# Designing a minibinder for a YciI family protein

The target is a YciI family protein from Luteolibacter.

Target sequence: MQFVLLIIHADPARWNSLTTDQRNEVHEACGVWHQELVDKGVAVHAVGLQAPDTTTVVRQKSGSVIVTDGPFSESKEVIGGFEIIDCASKEEAIAIAGRFPALDAGAVIEVRPTVTGPCKD

Starting binder sequence: MTEEEKALEREYLELAEKLAKKFVKEMLERGDYDPRKILSVVQFIFMPAMNGFYAQLEEIRRQRRERRRRQ

Computed backbone of the complex, before any changes:
Amino acid sequence: MQFVLLIIHADPARWNSLTTDQRNEVHEACGVWHQELVDKGVAVHAVGLQAPDTTTVVRQKSGSVIVTDGPFSESKEVIGGFEIIDCASKEEAIAIAGRFPALDAGAVIEVRPTVTGPCKD
Amino acid sequence: MTEEEKALEREYLELAEKLAKKFVKEMLERGDYDPRKILSVVQFIFMPAMNGFYAQLEEIRRQRRERRRRQ
Repeated sequence: MQFVLLIIHADPARWNSLTTDQRNEVHEACGVWHQELVDKGVAVHAVGLQAPDTTTVVRQKSGSVIVTDGPFSESKEVIGGFEIIDCASKEEAIAIAGRFPALDAGAVIEVRPTVTGPCKD
Repeated sequence: MTEEEKALEREYLELAEKLAKKFVKEMLERGDYDPRKILSVVQFIFMPAMNGFYAQLEEIRRQRRERRRRQ
């Protein structure tokens, strides 16, 4: 089963309160976490995203394409990236997400199952 | 970016490079030569480096604005 883990910077002030050594430890621990997923064949794909101020929104209004700067959502929480994992169950996906070291440093993970199968009659 | 901001970016990227080399070396020592797995590890390590740099950059710029208001 495939799940998206949306990695969300929910508390940037918490991240910024850490020392340089603490940030480096979190960064290395996240690498260990990801390496374990790779070694188990669970990691499918991971993408990091730049900050929301780099966002361009494209929409259609009255038959015209409208392009604006800034995020579509006015949410205070920032999506920092995502990972797609392939594991046996949602319970396993939650356990994997729960071990993400940056949860202690202001991150949150949203676990969402994908629409992954062929069309089922 | 200022010279201070560029130096901060270099710190994040240098750590990411060091960690990427460490993880890749460990993979090769275990006999794992799969280039897709190696690329995944490298790409993942650089992902949080840039996010971390941006979070700190915003704080540096916020502090500069606060100092100007107090003067």

Every structure here is computed, and every gain, loss or lack of change is an estimate rather than a measurement.

## A16->R and K37->R

Binder A16 makes no steady target contact, while K37 rests against target V38. What happens when both become arginine?

Predicted binding is far weaker, and the starting design remains the incumbent. No reliable binding arrangement emerges, so the contacts cannot tell us which arginine is responsible.

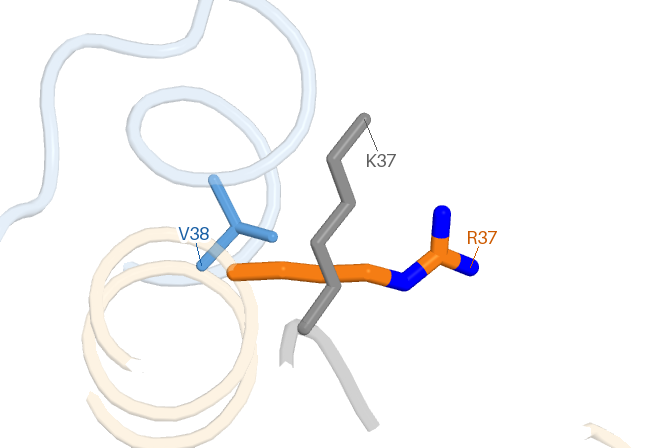
K37->R near target V38, overlaid on the earlier pose, with the old side chain gray, the new one orange and target residues blue. These views use one predicted model apiece and draw its polar contacts as dashes; the text counts only contacts that most of the models share.

## L19->I and F44->A

Binder L19 lies against target H27 and E28, and F44 against target C30, W33, H34 and F100. Can isoleucine and alanine stand in?

The predicted effect is negative, so the incumbent stays. The binder's placement becomes uncertain. Removing a ring from largely hydrophobic surroundings is a plausible cause, though isoleucine, less suited to helices than leucine, may contribute.

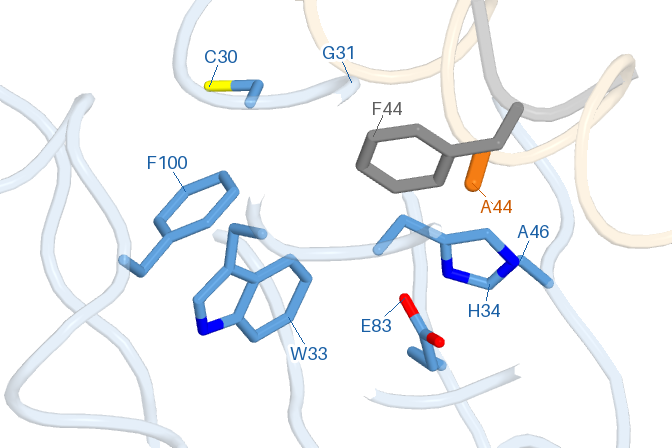
F44->A among target C30, W33, H34 and F100.

## N51->D and E59->D

Binder N51 hydrogen-bonds to the backbone of target G80, and E59 touches target N16. How does aspartate fare at both positions?

Predicted binding is weaker, and the pair is dropped. The model finds no convincing complex. Aspartate lacks asparagine's hydrogen-bond donor, which may matter beside G80, but the two substitutions are not separated.

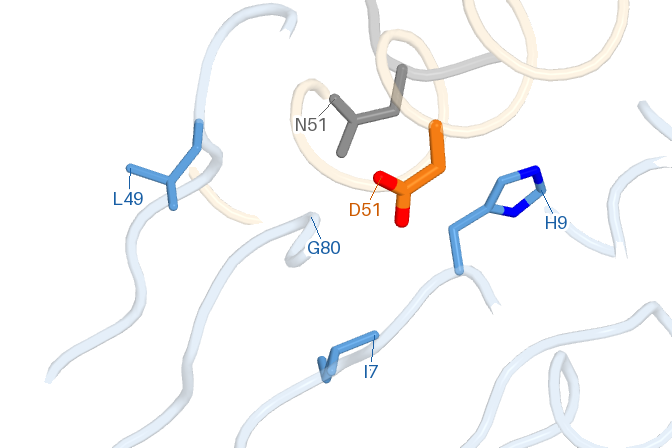
N51->D near target I7, H9, L49 and G80.

## M47->F and Q56->E

Binder M47 sits on target V47 and G48, while Q56 touches and hydrogen-bonds to target R23. What do a ring and a negative charge do here?

The predicted effect is strongly positive, making this design the incumbent. F47 keeps the old contacts and adds target I7, G80 and G81. Glycines leave strand backbone exposed, which probably suits a flat ring. E56 forms a salt bridge with target R23 and a backbone hydrogen bond with target N16. Either substitution, or both, could account for the gain.

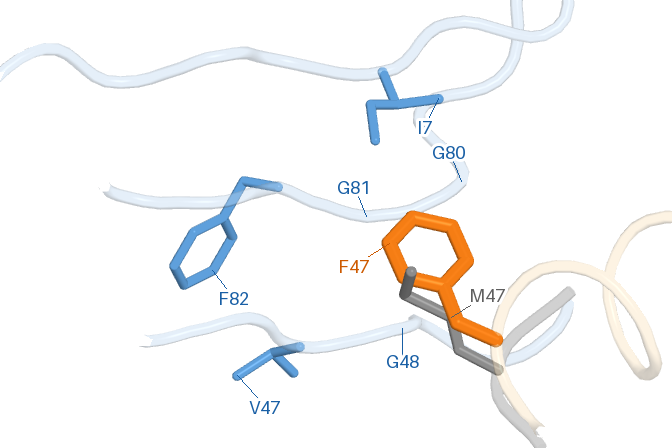
M47->F against target I7, V47, G48, G80 and G81.

## A16->L and Y54->M

Binder A16 now grazes target H27, and Y54 lies on target Q50 and A51. Do two aliphatic side chains suit these spots?

Predicted binding is much weaker, and neither is kept. With no trustworthy structure, we can only guess that leucine crowds its surroundings or that methionine covers the target loop less well than a ring.

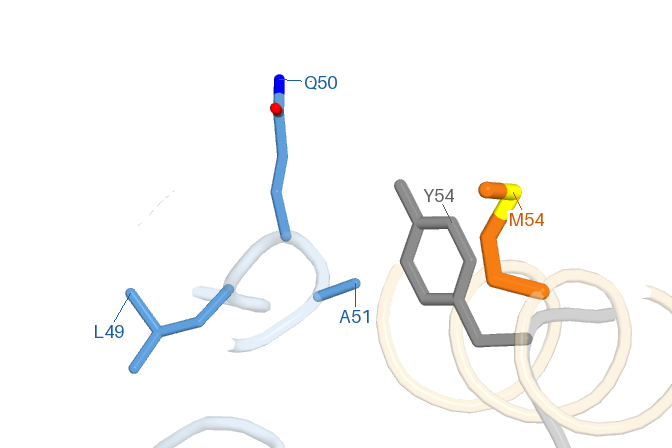
Y54->M near target L49, Q50 and A51, overlaid on the earlier pose.

## A55->L

Binder A55 touches target W15 and shares a backbone hydrogen bond with target N16. Is there room for leucine?

Predicted binding is stronger, and this design takes over as the incumbent. L55 retains both interactions and reaches target H9 and P12, apparently filling space that alanine leaves empty. Other contacts shift too: binder Y12 meets target H27, and binder F44 trades target C30 for F100.

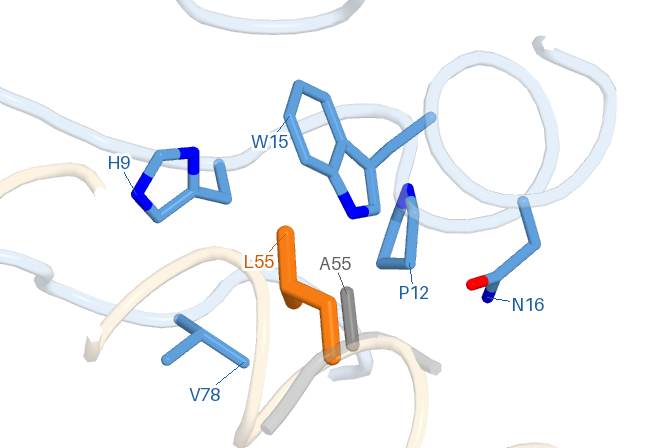
A55->L among target H9, P12, W15, N16 and V78.

## R30->V and F47->L

Binder R30 forms a salt bridge with target D39, and F47 covers target I7, V47, G48, G80 and G81. Will smaller hydrophobic residues serve?

The predicted effect is strongly negative, leaving the incumbent in place. The binder no longer docks convincingly. Valine cannot make the salt bridge and leucine lacks a flat face, and either loss could matter.

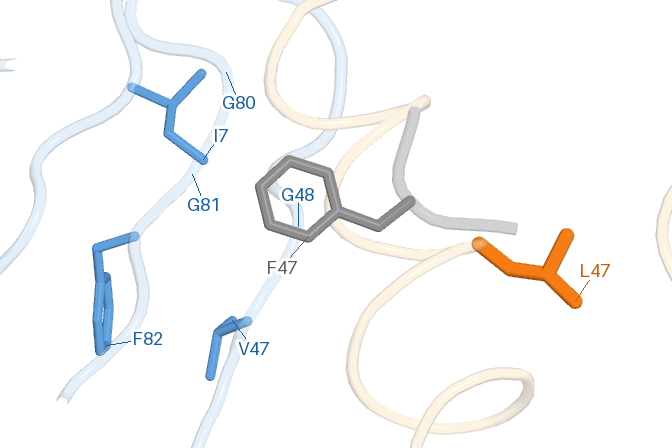
F47->L near target I7, V47, G48, G80 and G81, overlaid on the earlier pose.

## Y54->R

Binder Y54 still rests on target Q50 and A51. What does a long, positively charged side chain do in its place?

This substitution alone makes predicted binding far weaker, and it is discarded. No dependable pose results, even though target D53 offers a negative charge nearby. Together with the earlier methionine design, this suggests that the loop prefers a rigid ring to a flexible chain.

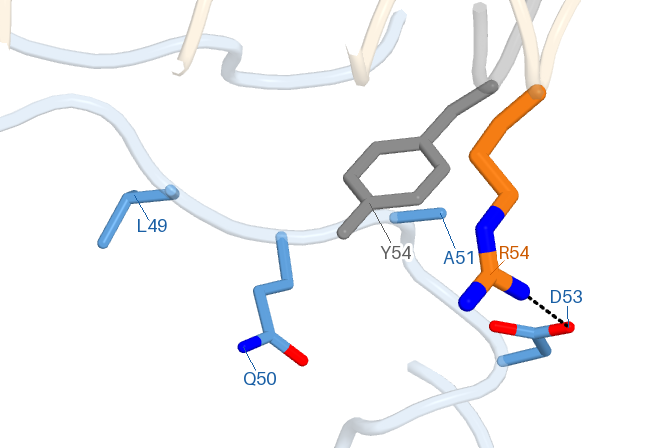
Y54->R near target L49, Q50, A51 and D53.

## L19->A and K22->E

Binder L19 contacts target H27 and E28, and K22 makes a salt bridge with that same glutamate. What follows from shortening one and reversing the other's charge?

Predicted binding falls sharply, so the incumbent stands. The arrangement of the complex is unclear. Repulsion between binder E22 and target E28 is a likely contributor, as is the packing lost with leucine.

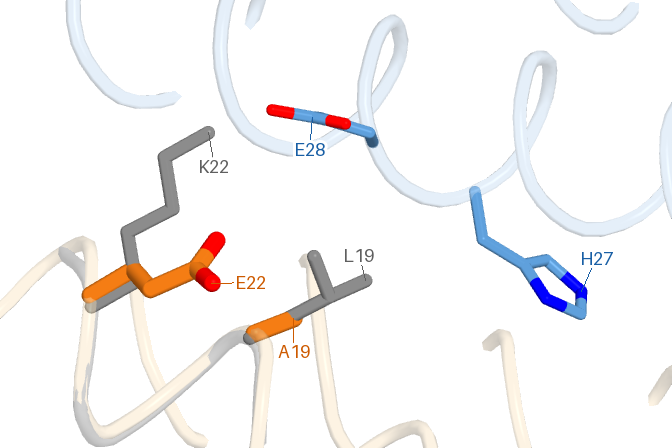
L19->A and K22->E beside target H27 and E28, overlaid on the earlier pose.

## Y12->N and L15->H

Binder Y12 hydrogen-bonds to target W15 and lies against both it and H27, while binder L15 touches target N24 and H27. How does a more polar pair do?

The predicted effect is heavily negative, and the design is set aside. The model cannot place the binder with confidence. Both substitutions reduce the nonpolar surface facing target H27, a possible shared cause.

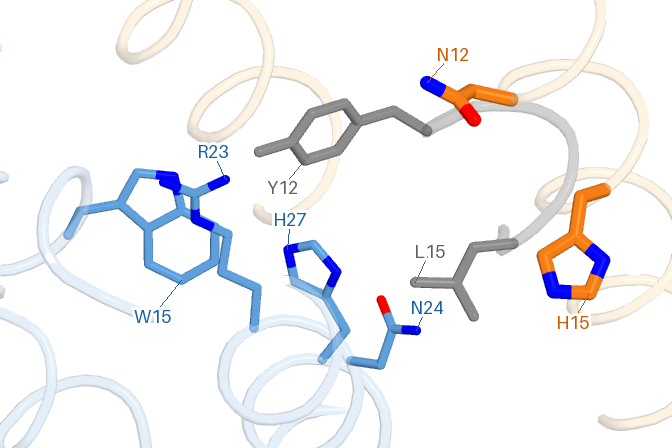
Y12->N and L15->H near target W15, R23, N24 and H27, overlaid on the earlier pose.

## P48->M and I60->L

Binder P48 has a backbone hydrogen bond with target H27, and I60 has no lasting target contact. What changes with methionine and leucine?

Predicted binding is stronger, and both pass into the new incumbent. M48 gives up the hydrogen bond but nestles against target C30 and F100, while binder F44 regains target C30 and loses A46 and F100. L60 stays clear of the target. Hydrophobic packing and removal of a mid-helix proline are plausible explanations, though a contribution from L60 cannot be excluded.

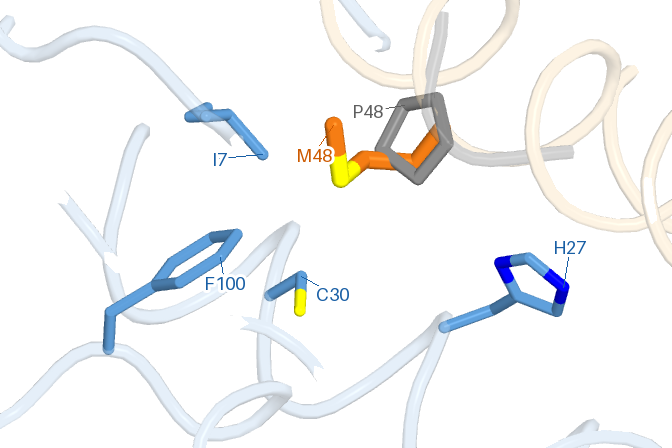
P48->M among target I7, H27, C30 and F100.

## F23->M and L55->A

Binder F23 covers target G31, V32 and Q35. L55 touches target H9, P12, W15 and V78, with a backbone hydrogen bond to N16. Can both side chains be trimmed?

The predicted effect is negative, and the incumbent is retained. M23 keeps the same partners, but A55 loses target H9, P12 and V78. Since leucine alone helped earlier, its removal is the likelier cause.

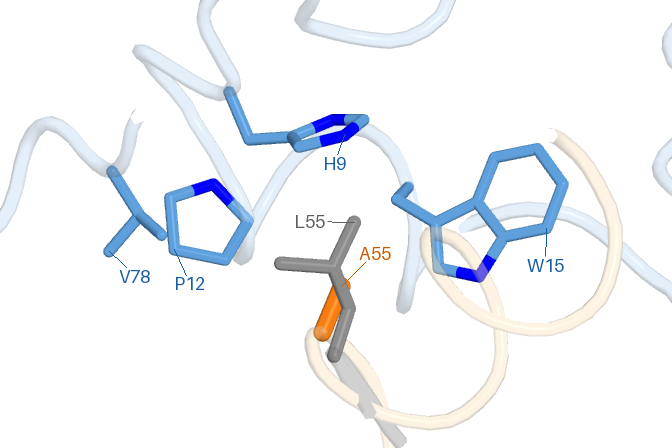
L55->A near target H9, P12, W15 and V78.

## E59->Y

Binder E59 leans on target N16. Does an aromatic side chain make a difference?

Predicted binding is about the same, so the incumbent keeps its place. Y59 likewise touches only target N16, suggesting that this position needs no negative charge and offers a ring little extra.

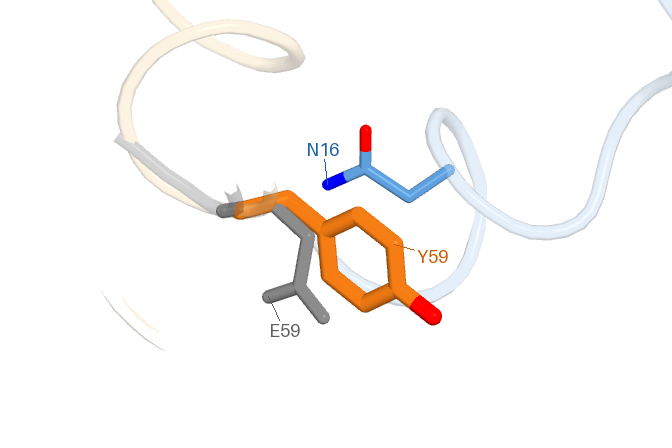
E59->Y beside target N16.

## L15->Y and K37->M

Binder L15 meets target N24 and H27, and K37 meets target V38. What do tyrosine and methionine bring?

The predicted effect is roughly neutral, and neither is adopted. Y15 keeps target N24 but loses H27, which binder M48 now touches. M37 still contacts target V38, so lysine's charge seems dispensable, although opposing effects could be cancelling.

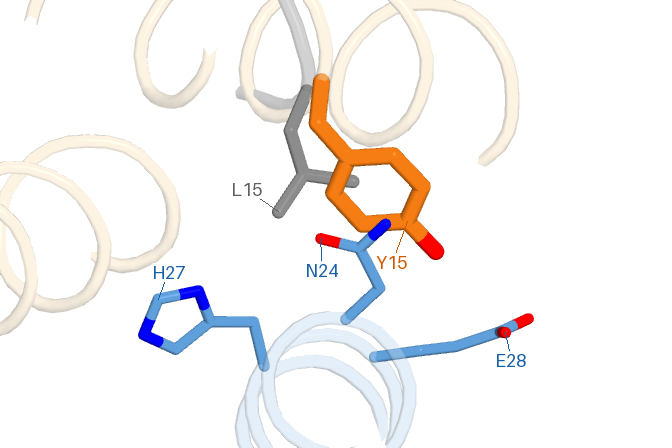
L15->Y near target N24, H27 and E28.

## F44->Y

Binder F44 is surrounded by target I7, C30, W33 and H34. Does one added hydroxyl matter?

Predicted binding is weaker, so phenylalanine stays. Y44 exchanges target I7 for A46 and keeps the other partners. Its hydroxyl gains no hydrogen bond to the target and is probably costly to bury in this hydrophobic site.

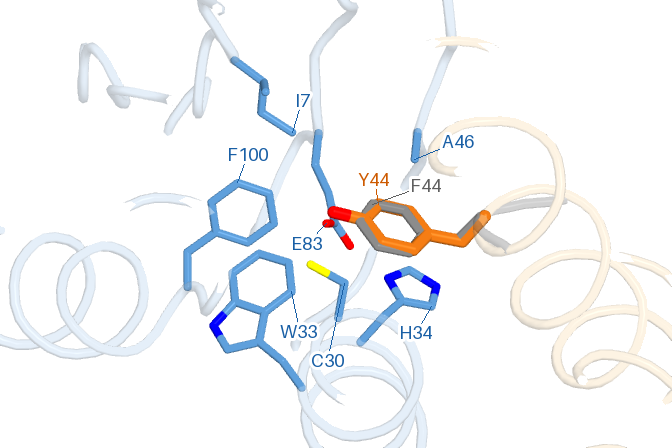
F44->Y among target I7, C30, W33, H34 and A46.

## V41->F and E59->N

Binder V41 touches target V38, and E59 touches target N16. How do a larger residue at the first position and a smaller one at the second fare?

The predicted effect is negative, and the incumbent is unchanged. F41 adds target H34 and Q35, but binder M27 loses target Q35, while N59 keeps target N16. The ring may displace its neighbor, though asparagine could share the blame. More contacts at one position need not mean a better design.

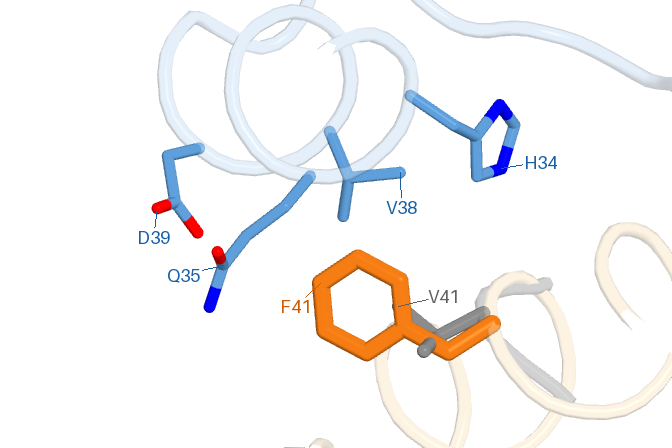
V41->F beside target H34, Q35, V38 and D39.

## The final design

The best design carries M47->F, P48->M, A55->L, Q56->E and I60->L. Its predicted binding is far stronger than that of the start, and its interface is modelled with confidence.

Final binder sequence: MTEEEKALEREYLELAEKLAKKFVKEMLERGDYDPRKILSVVQFIFFMAMNGFYLELEELRRQRRERRRRQ

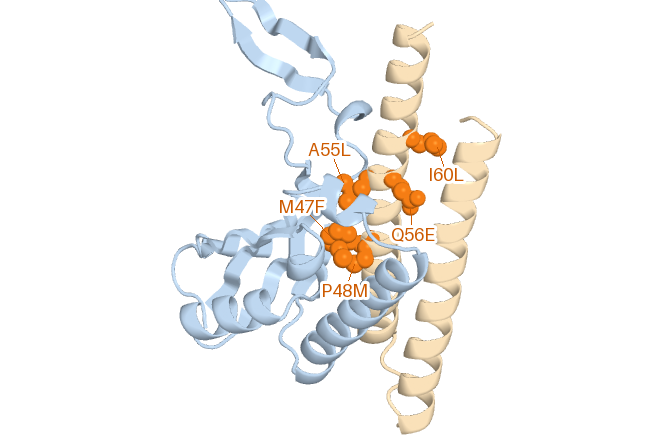
The final complex, with the target pale blue, the binder pale orange and side chains that differ from the start as orange spheres.

## What this target wants

The predictions favor a hydrophobic face on the binder's second helix. Single substitutions give the clearest support: phenylalanine at 44 against target C30, W33 and H34, tyrosine at 54 on target Q50 and A51, and leucine at 55 by target H9, P12 and W15. Paired substitutions also support phenylalanine at 47 over the target's glycine-containing strands and methionine at 48 by target C30 and F100.

Around this core, the favored design pairs binder K22, R30 and E56 with target E28, D39 and R23, respectively. It also keeps binder N51 hydrogen-bonded to target G80, and binder Y12, L15 and L19 against target H27. Binder position 59 accepts tyrosine with little predicted change.

The predictions argue against a hydroxyl at binder position 44, arginine at 54 and alanine at 55. Less certainly, they discourage enlarging binder A16 or V41, shrinking F47 or L19, and breaking the salt bridges.